# A minibinder for bacterial 2-amino-4-hydroxy-6-hydroxymethyldihydropteridine pyrophosphokinase

Target sequence: MSKMIEISISLGSNINPKNNLIKANELIREKFNFIDSSNIYSSKSAGFQGNDFLNQVTICSTNLKFDKVITTLKEIESFMGRKKEKKKFSDRLIDLDLLTYGNEIIENNGKEVPHKDIEKYSFVLVPLAEVLPNNIHPKLGLSFVNLLEIKNFESEVTKLS

Starting binder: NFTAESRVFMQFVDWIASRYGVRGVAEYYYENGFGEEEYQVVKEVLSPEETEEFLKALEELKQ

Co-folded model of the target and the binder:
Amino acid sequence: MSKMIEISISLGSNINPKNNLIKANELIREKFNFIDSSNIYSSKSAGFQGNDFLNQVTICSTNLKFDKVITTLKEIESFMGRKKEKKKFSDRLIDLDLLTYGNEIIENNGKEVPHKDIEKYSFVLVPLAEVLPNNIHPKLGLSFVNLLEIKNFESEVTKLS
Amino acid sequence: NFTAESRVFMQFVDWIASRYGVRGVAEYYYENGFGEEEYQVVKEVLSPEETEEFLKALEELKQ
């Protein structure tokens, strides 16, 4: 029996975002063993006109290797796009990023886990800390909930449901 | 001093720049019909050189 590894996936969309998050999660469930998803969070700037940027974190298990998980996520992004070629920002319907691959620290071909976005962006860390509050960031040695407290990001995004 | 909402917008601009480059920021700005307030935030996130690139890309998108 191959060993299952827990992975966390960041999802983001600003084009028909609720529907595209739902569709992306359906495709993720086809490729990985679904465990849980965070609530959806909104990143709307007060005083600015614009579409909501919605974010969510989904937790799965898999027996796939890191590189295969990365290529699988890229395939889902391309499938959801209008065309299969590399695209401008305006053509992307969904962004999928691998945040963690078990407790491993991997840097390979411009991709890495734990993902640097975890400590940089409220719209990544808030949903991640919701679903994995007590998991330890393998590089920083902090739980995600403790990292969230240090960053003070919670007020920067709004839980939708 | 930035509000929580401005900090999130700055984070999102930085995120786009890191993944799609300065042209991606210009596309985001153009598609959302952003104006002067958003431009000032973009200037805070981008370097002066990147801001010039952003403005050139924005001009191309208007055509």

Every structure and every change in binding described here came from a computer prediction, and none was measured.

## Contacts along the binder's helices

We began with D14R in the binder's first helix, where Asp14 lay against the target's Tyr121 and hydrogen-bonded to it. Relative to the starting design, our first parent sequence, the substitution lowered predicted affinity. The variant could not be placed reliably, but a long, positive side chain was probably a poor stand-in for a short hydrogen-bond acceptor.

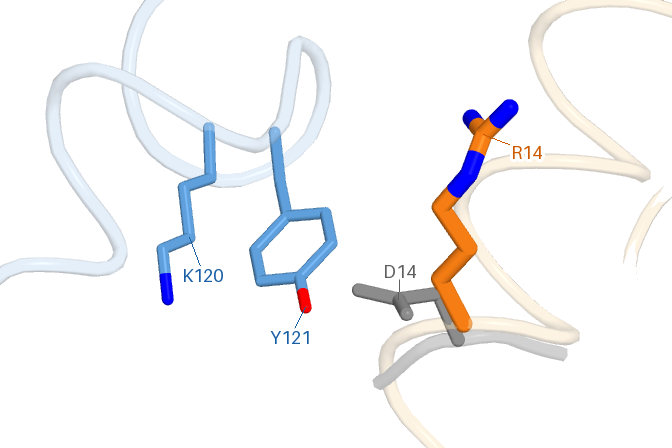
D14R beside target Lys120 and Tyr121, with the old side chain in gray, the new one in orange and target residues in blue. The close-ups each come from a single predicted structure, whose polar contacts are dashed; only those that persist from model to model count as bonds in the text.

Next came E27R, in the second helix. Glu27 touched the target's Lys88 and hydrogen-bonded to the backbone of Phe89 and Ser90. This variant fell short of the parent sequence in modelled binding. Arg27 only rested on Phe89, and new contacts from the binder's Glu5 and Glu31 apparently did not make up for its lost bonds.

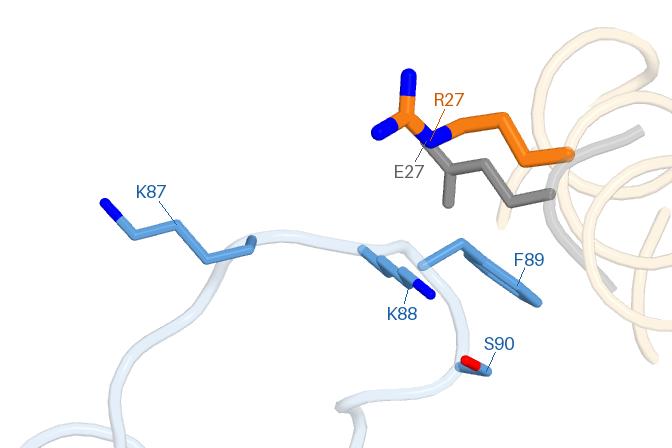
E27R beside target Lys87, Lys88, Phe89 and Ser90.

D14A/E37Q changed both Asp14, the partner of target Tyr121, and Glu37, which met target Phe48 from the third helix. The pair was predicted to hinder binding severely, and gave no trustworthy structure. Alanine's inability to hydrogen-bond to the tyrosine was a plausible cause, though this step could not separate the two substitutions.

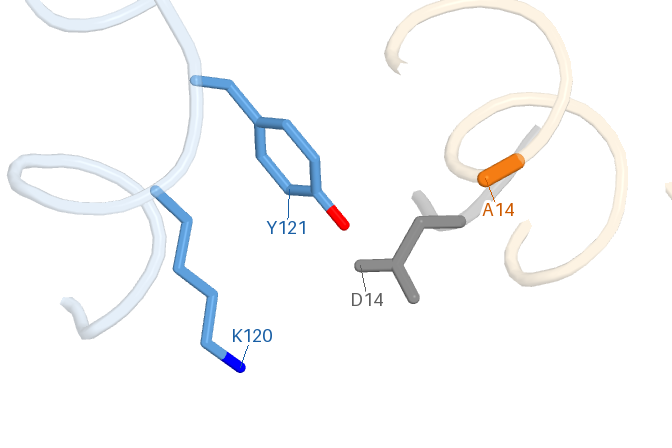
D14A beside target Lys120 and Tyr121.

## The first helix and the surface around target Tyr121

Q11E/D14V altered neighbors on one helical face. Both originals touched target Tyr121, and Gln11 also hydrogen-bonded to the target's Glu156 and to Ser122, backbone included. Against the parent sequence, computed affinity fell, and the binder's position became uncertain. Glutamate may have repelled Glu156, valine may have cost the bond to Tyr121, or both.

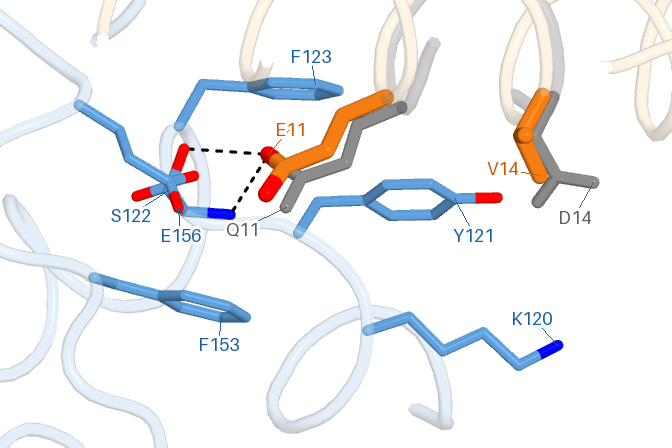
Q11E/D14V near target Tyr121, Ser122 and Glu156.

Q11Y then changed that glutamine alone, at its bridge between target Ser122 and Glu156. The variant trailed the parent sequence by a wide margin in predicted binding. There were no dependable contacts to inspect, but a rigid ring seemed unlikely to reproduce an amide's donating and accepting of hydrogen bonds.

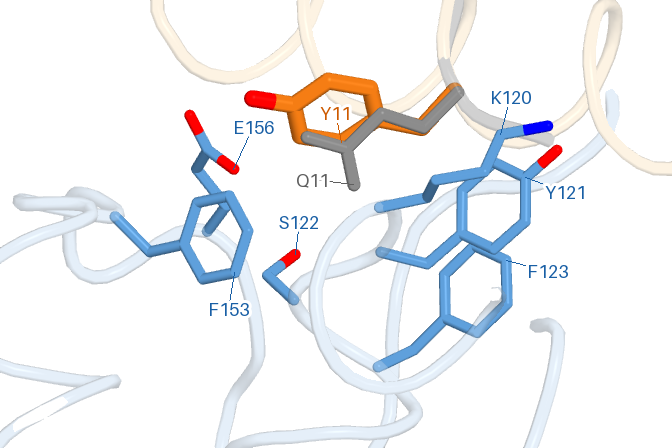
Q11Y near target Tyr121, Ser122, Phe153 and Glu156.

Farther along the helix, R19T replaced an arginine that formed salt bridges with the target's Asp97 and Asp117. This hindered modelled binding. Thr19 found no lasting partner, presumably because it had neither the reach nor the charge for that acidic patch.

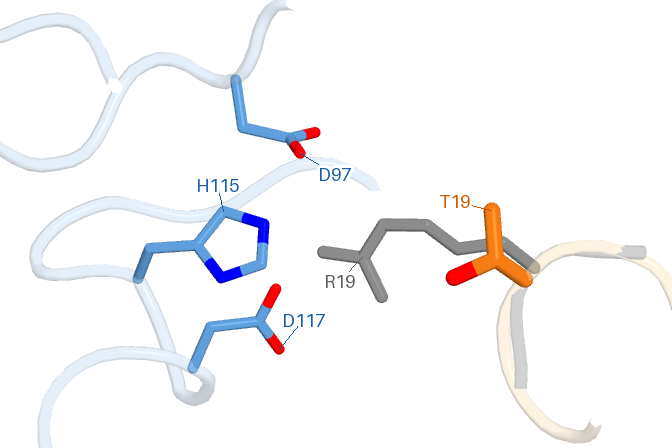
R19T with target Asp97, His115 and Asp117.

F12E put a carboxylate where the binder's Phe12 had nestled against target Phe53 and Phe123. With the parent sequence as the baseline, predicted affinity dropped. No clear binding arrangement emerged, but a shorter, negative side chain may have covered those rings poorly while paying a price for shedding water.

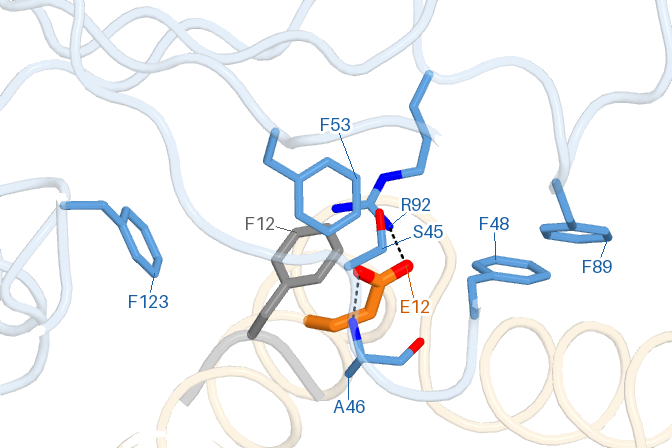
F12E among target residues including Phe53 and Phe123.

## The first helix opposite target Glu156

In V8R, the outgoing valine sat against the target's Ser43 and Glu156. The variant roughly matched the parent sequence in computed binding and was not kept. Arg8 hydrogen-bonded to the backbone of target Ser155 and Glu156 and touched Val157, while the binder's Arg7 stopped packing against Glu156. Gains and losses may have cancelled.

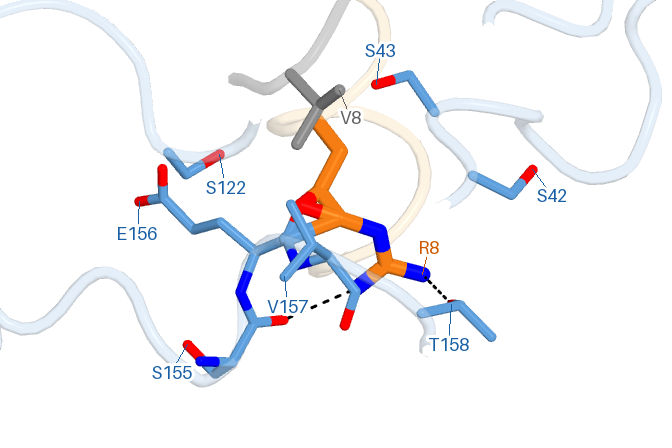
V8R near target Ser43, Ser155, Glu156 and Val157.

D14F brought us back to the aspartate bonded to target Tyr121. The substitution was predicted to hinder binding badly, and left the complex poorly defined. We might have imagined the two rings stacking, but any such benefit apparently could not replace the carboxylate.

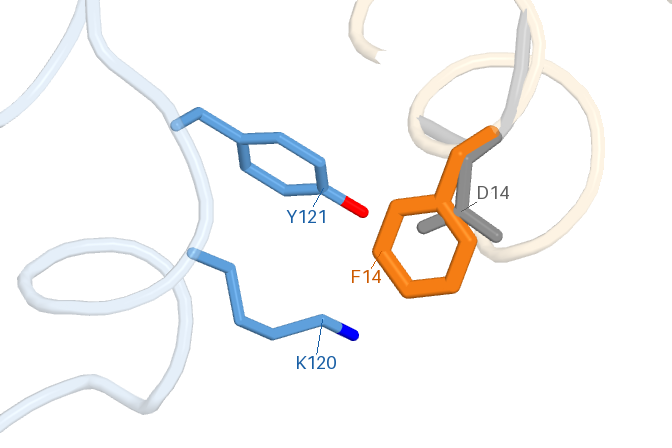
D14F, laid onto the earlier design's pose, beside target Lys120 and Tyr121.

A4L/E37D enlarged an alanine that touched target Glu156 and shortened the glutamate lying on target Phe48. Predicted affinity stayed near baseline, so the parent sequence stood. Leu4 only grazed Ser155 and Glu156, and Asp37 had no regular contact, suggesting that the Glu37 contact with Phe48 was dispensable.

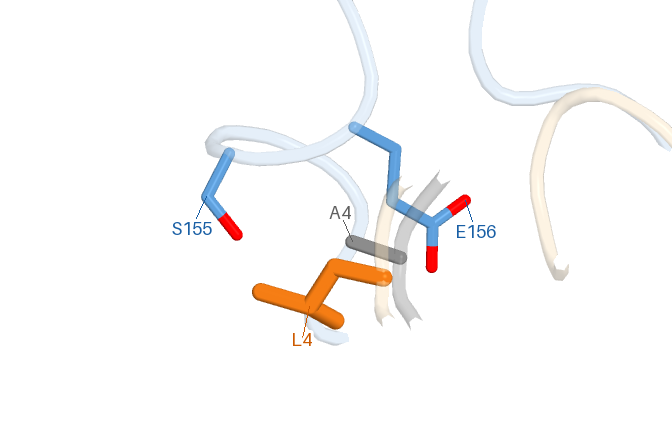
A4L beside target Ser155 and Glu156.

Q11R placed a positive charge where glutamine had hydrogen-bonded to target Ser122 and Glu156. This binder underperformed the parent sequence in modelled binding. Arg11 formed a salt bridge with Glu156 and lay against Tyr121 and Phe153, but the Ser122 bonds vanished, as did the packing of binder Arg7 on Glu156. A well-fitted amide seemed to be worth more than a new charge pair.

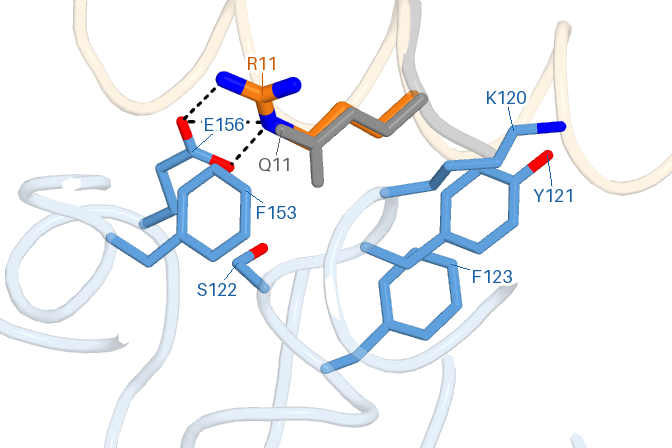
Q11R near target Tyr121, Ser122, Phe153 and Glu156.

## Around target Phe53 and Phe89

On the second helix, Y28W enlarged a ring that rested on target Phe89. The substitution helped predicted binding, and this variant became the parent sequence. Trp28 reached both Phe89 and Phe53, while the binder's Phe12 picked up target Ser43. The broader indole probably filled the space between the target's aromatic residues better.

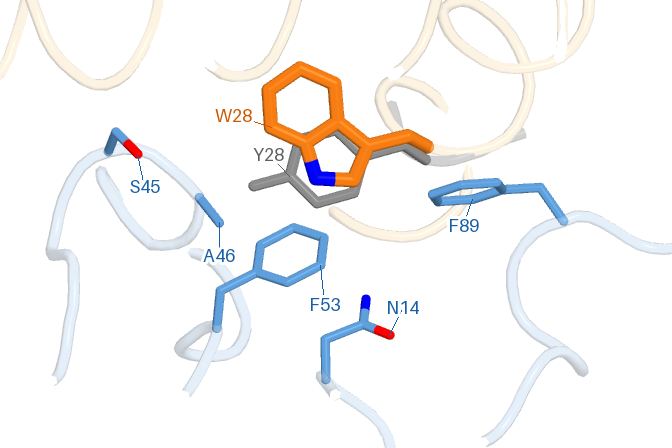
Y28W among target residues including Phe53 and Phe89.

Next door, E27S shortened the glutamate, which in this parent touched target Phe89 and hydrogen-bonded to its backbone. Computed affinity fell below that of the parent sequence. Ser27 made no consistent contact, so the target's loop seemed to favor an acceptor with enough reach.

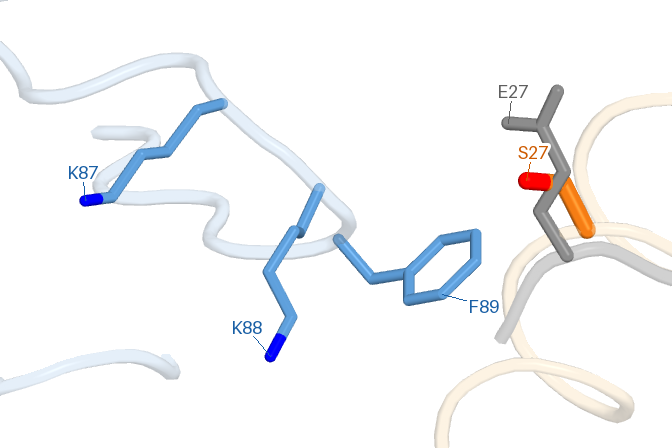
E27S beside target Lys87, Lys88 and Phe89.

F12R replaced the phenylalanine now touching target Ser43, Phe53 and Phe123. The variant outperformed the parent sequence in predicted binding, and F12R was carried forward with Y28W. Arg12 stayed against both rings and added hydrogen bonds to target Ser43 and Asn55. Unlike glutamate, arginine offered a flat, positive group suited to aromatic faces, which probably let it serve both the rings and their polar neighbors.

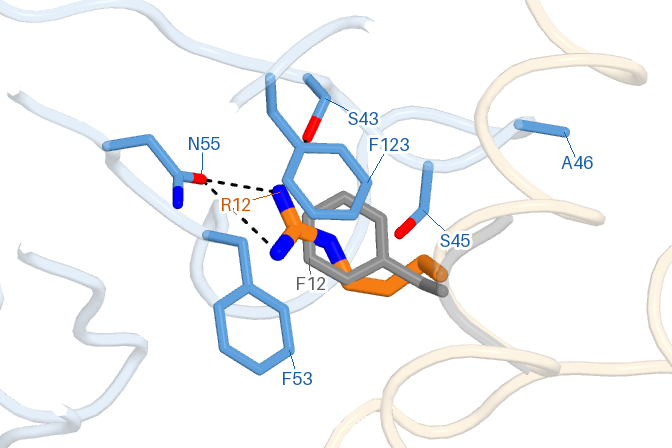
F12R with target Ser43, Phe53, Asn55 and Phe123.

## Polar contacts and the rim of the interface

S18D changed a first-helix serine that only brushed target Tyr121. It was essentially neutral for modelled binding and was not retained. Asp18 held no steady partner, consistent with a position at the margin of the site.

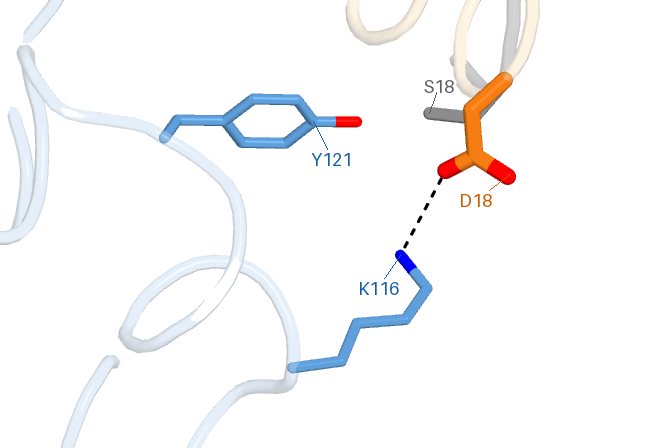
S18D near target Lys116 and Tyr121.

Y20R/E27D involved two helices. Tyr20 lay against target Arg92 and Asp95, hydrogen-bonding to the latter, while Glu27 now bonded to target Ser90. Together the substitutions lowered predicted affinity relative to the parent sequence. Yet Arg20 made a salt bridge with Asp95 and a hydrogen bond to target Asn14, Asp27 bonded to the Ser90 backbone, and binder Arg23 met target Phe89. These contacts did not explain the loss, and neither substitution could be singled out.

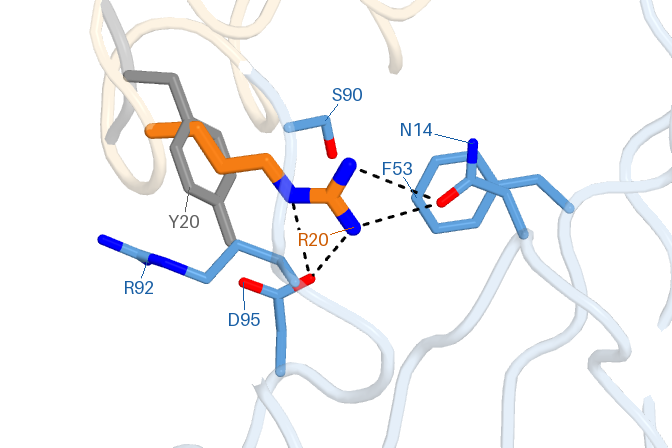
Y20R near target Asn14, Arg92 and Asp95.

D14N kept the shape of Asp14 but removed its charge. In this parent, the aspartate had a salt bridge with target Lys120 as well as its bond to Tyr121. The substitution hindered computed binding greatly. Asn14 scarcely reached Tyr121, and the binder's Asn32 lost its hold on target Gly50 and Asn51. So large an effect from so similar a residue pointed to the negative charge itself.

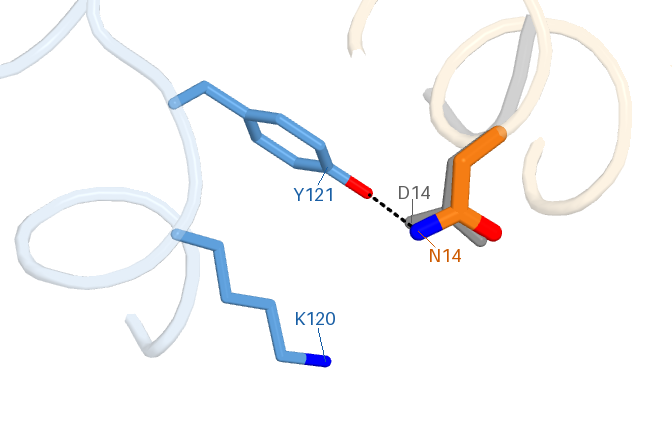
D14N beside target Lys120 and Tyr121.

A4P/V41L changed an alanine that lightly touched target Ser155 and Glu156, along with a third-helix valine that had no stable target contact. The pair raised predicted affinity above the parent sequence and was kept. Pro4 settled against Ser155 and Glu156, binder Val8 gained target Phe123, and Leu41 stayed out of the interface. Proline may have steadied the start of the first helix, or leucine may have improved the binder's own packing, but neither was tested alone.

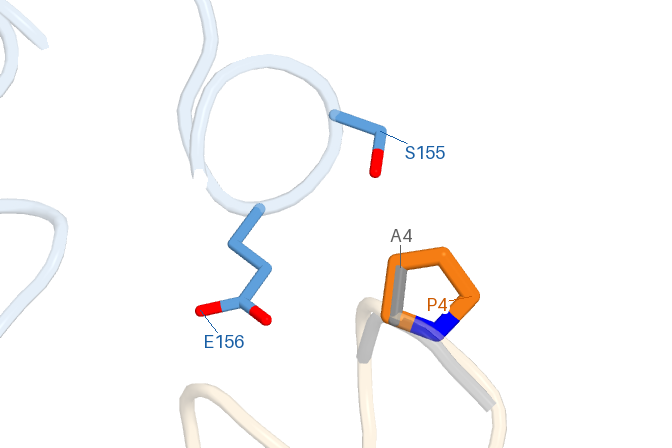
A4P beside target Ser155 and Glu156.

## The whole interface

The best design carried A4P/F12R/Y28W/V41L. Its predicted binding was far better than that of the start, and its interface was modelled with confidence.

Final binder: NFTPESRVFMQRVDWIASRYGVRGVAEWYYENGFGEEEYQLVKEVLSPEETEEFLKALEELKQ

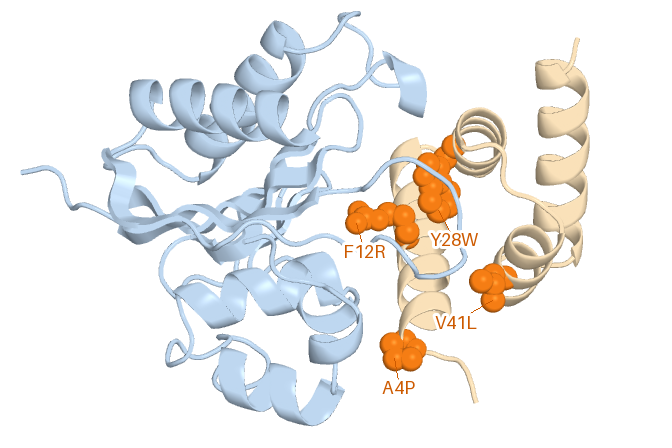
The final complex, with the target in pale blue, the binder in pale orange and the side chains that differ from the start as orange spheres.

So what did this target want? Along the binder's first helix, the predictions favored an amide at position 11 for target Ser122 and Glu156, an aspartate at 14 beside Tyr121 and Lys120, and a long, positive side chain at 19 for Asp97 and Asp117. At 12 they preferred arginine, which combined aromatic packing with hydrogen bonds. The binder's Trp15 lay against target Phe53, Tyr121 and Phe123, although it was never varied.

On the second helix, the predictions favored glutamate at 27, within reach of the target's loop backbone, and tryptophan at 28 against Phe89. Support for the binder's Tyr20, Pro4 and Leu41 came only from paired substitutions.

The changes to avoid were removing the charge at 14 or 19, putting a bulkier residue at 11, placing an acid at 12, and trading Glu27 for serine or arginine. A new salt bridge alone was no guarantee of better predicted binding, and the favored variants extended the interface while keeping these polar anchors.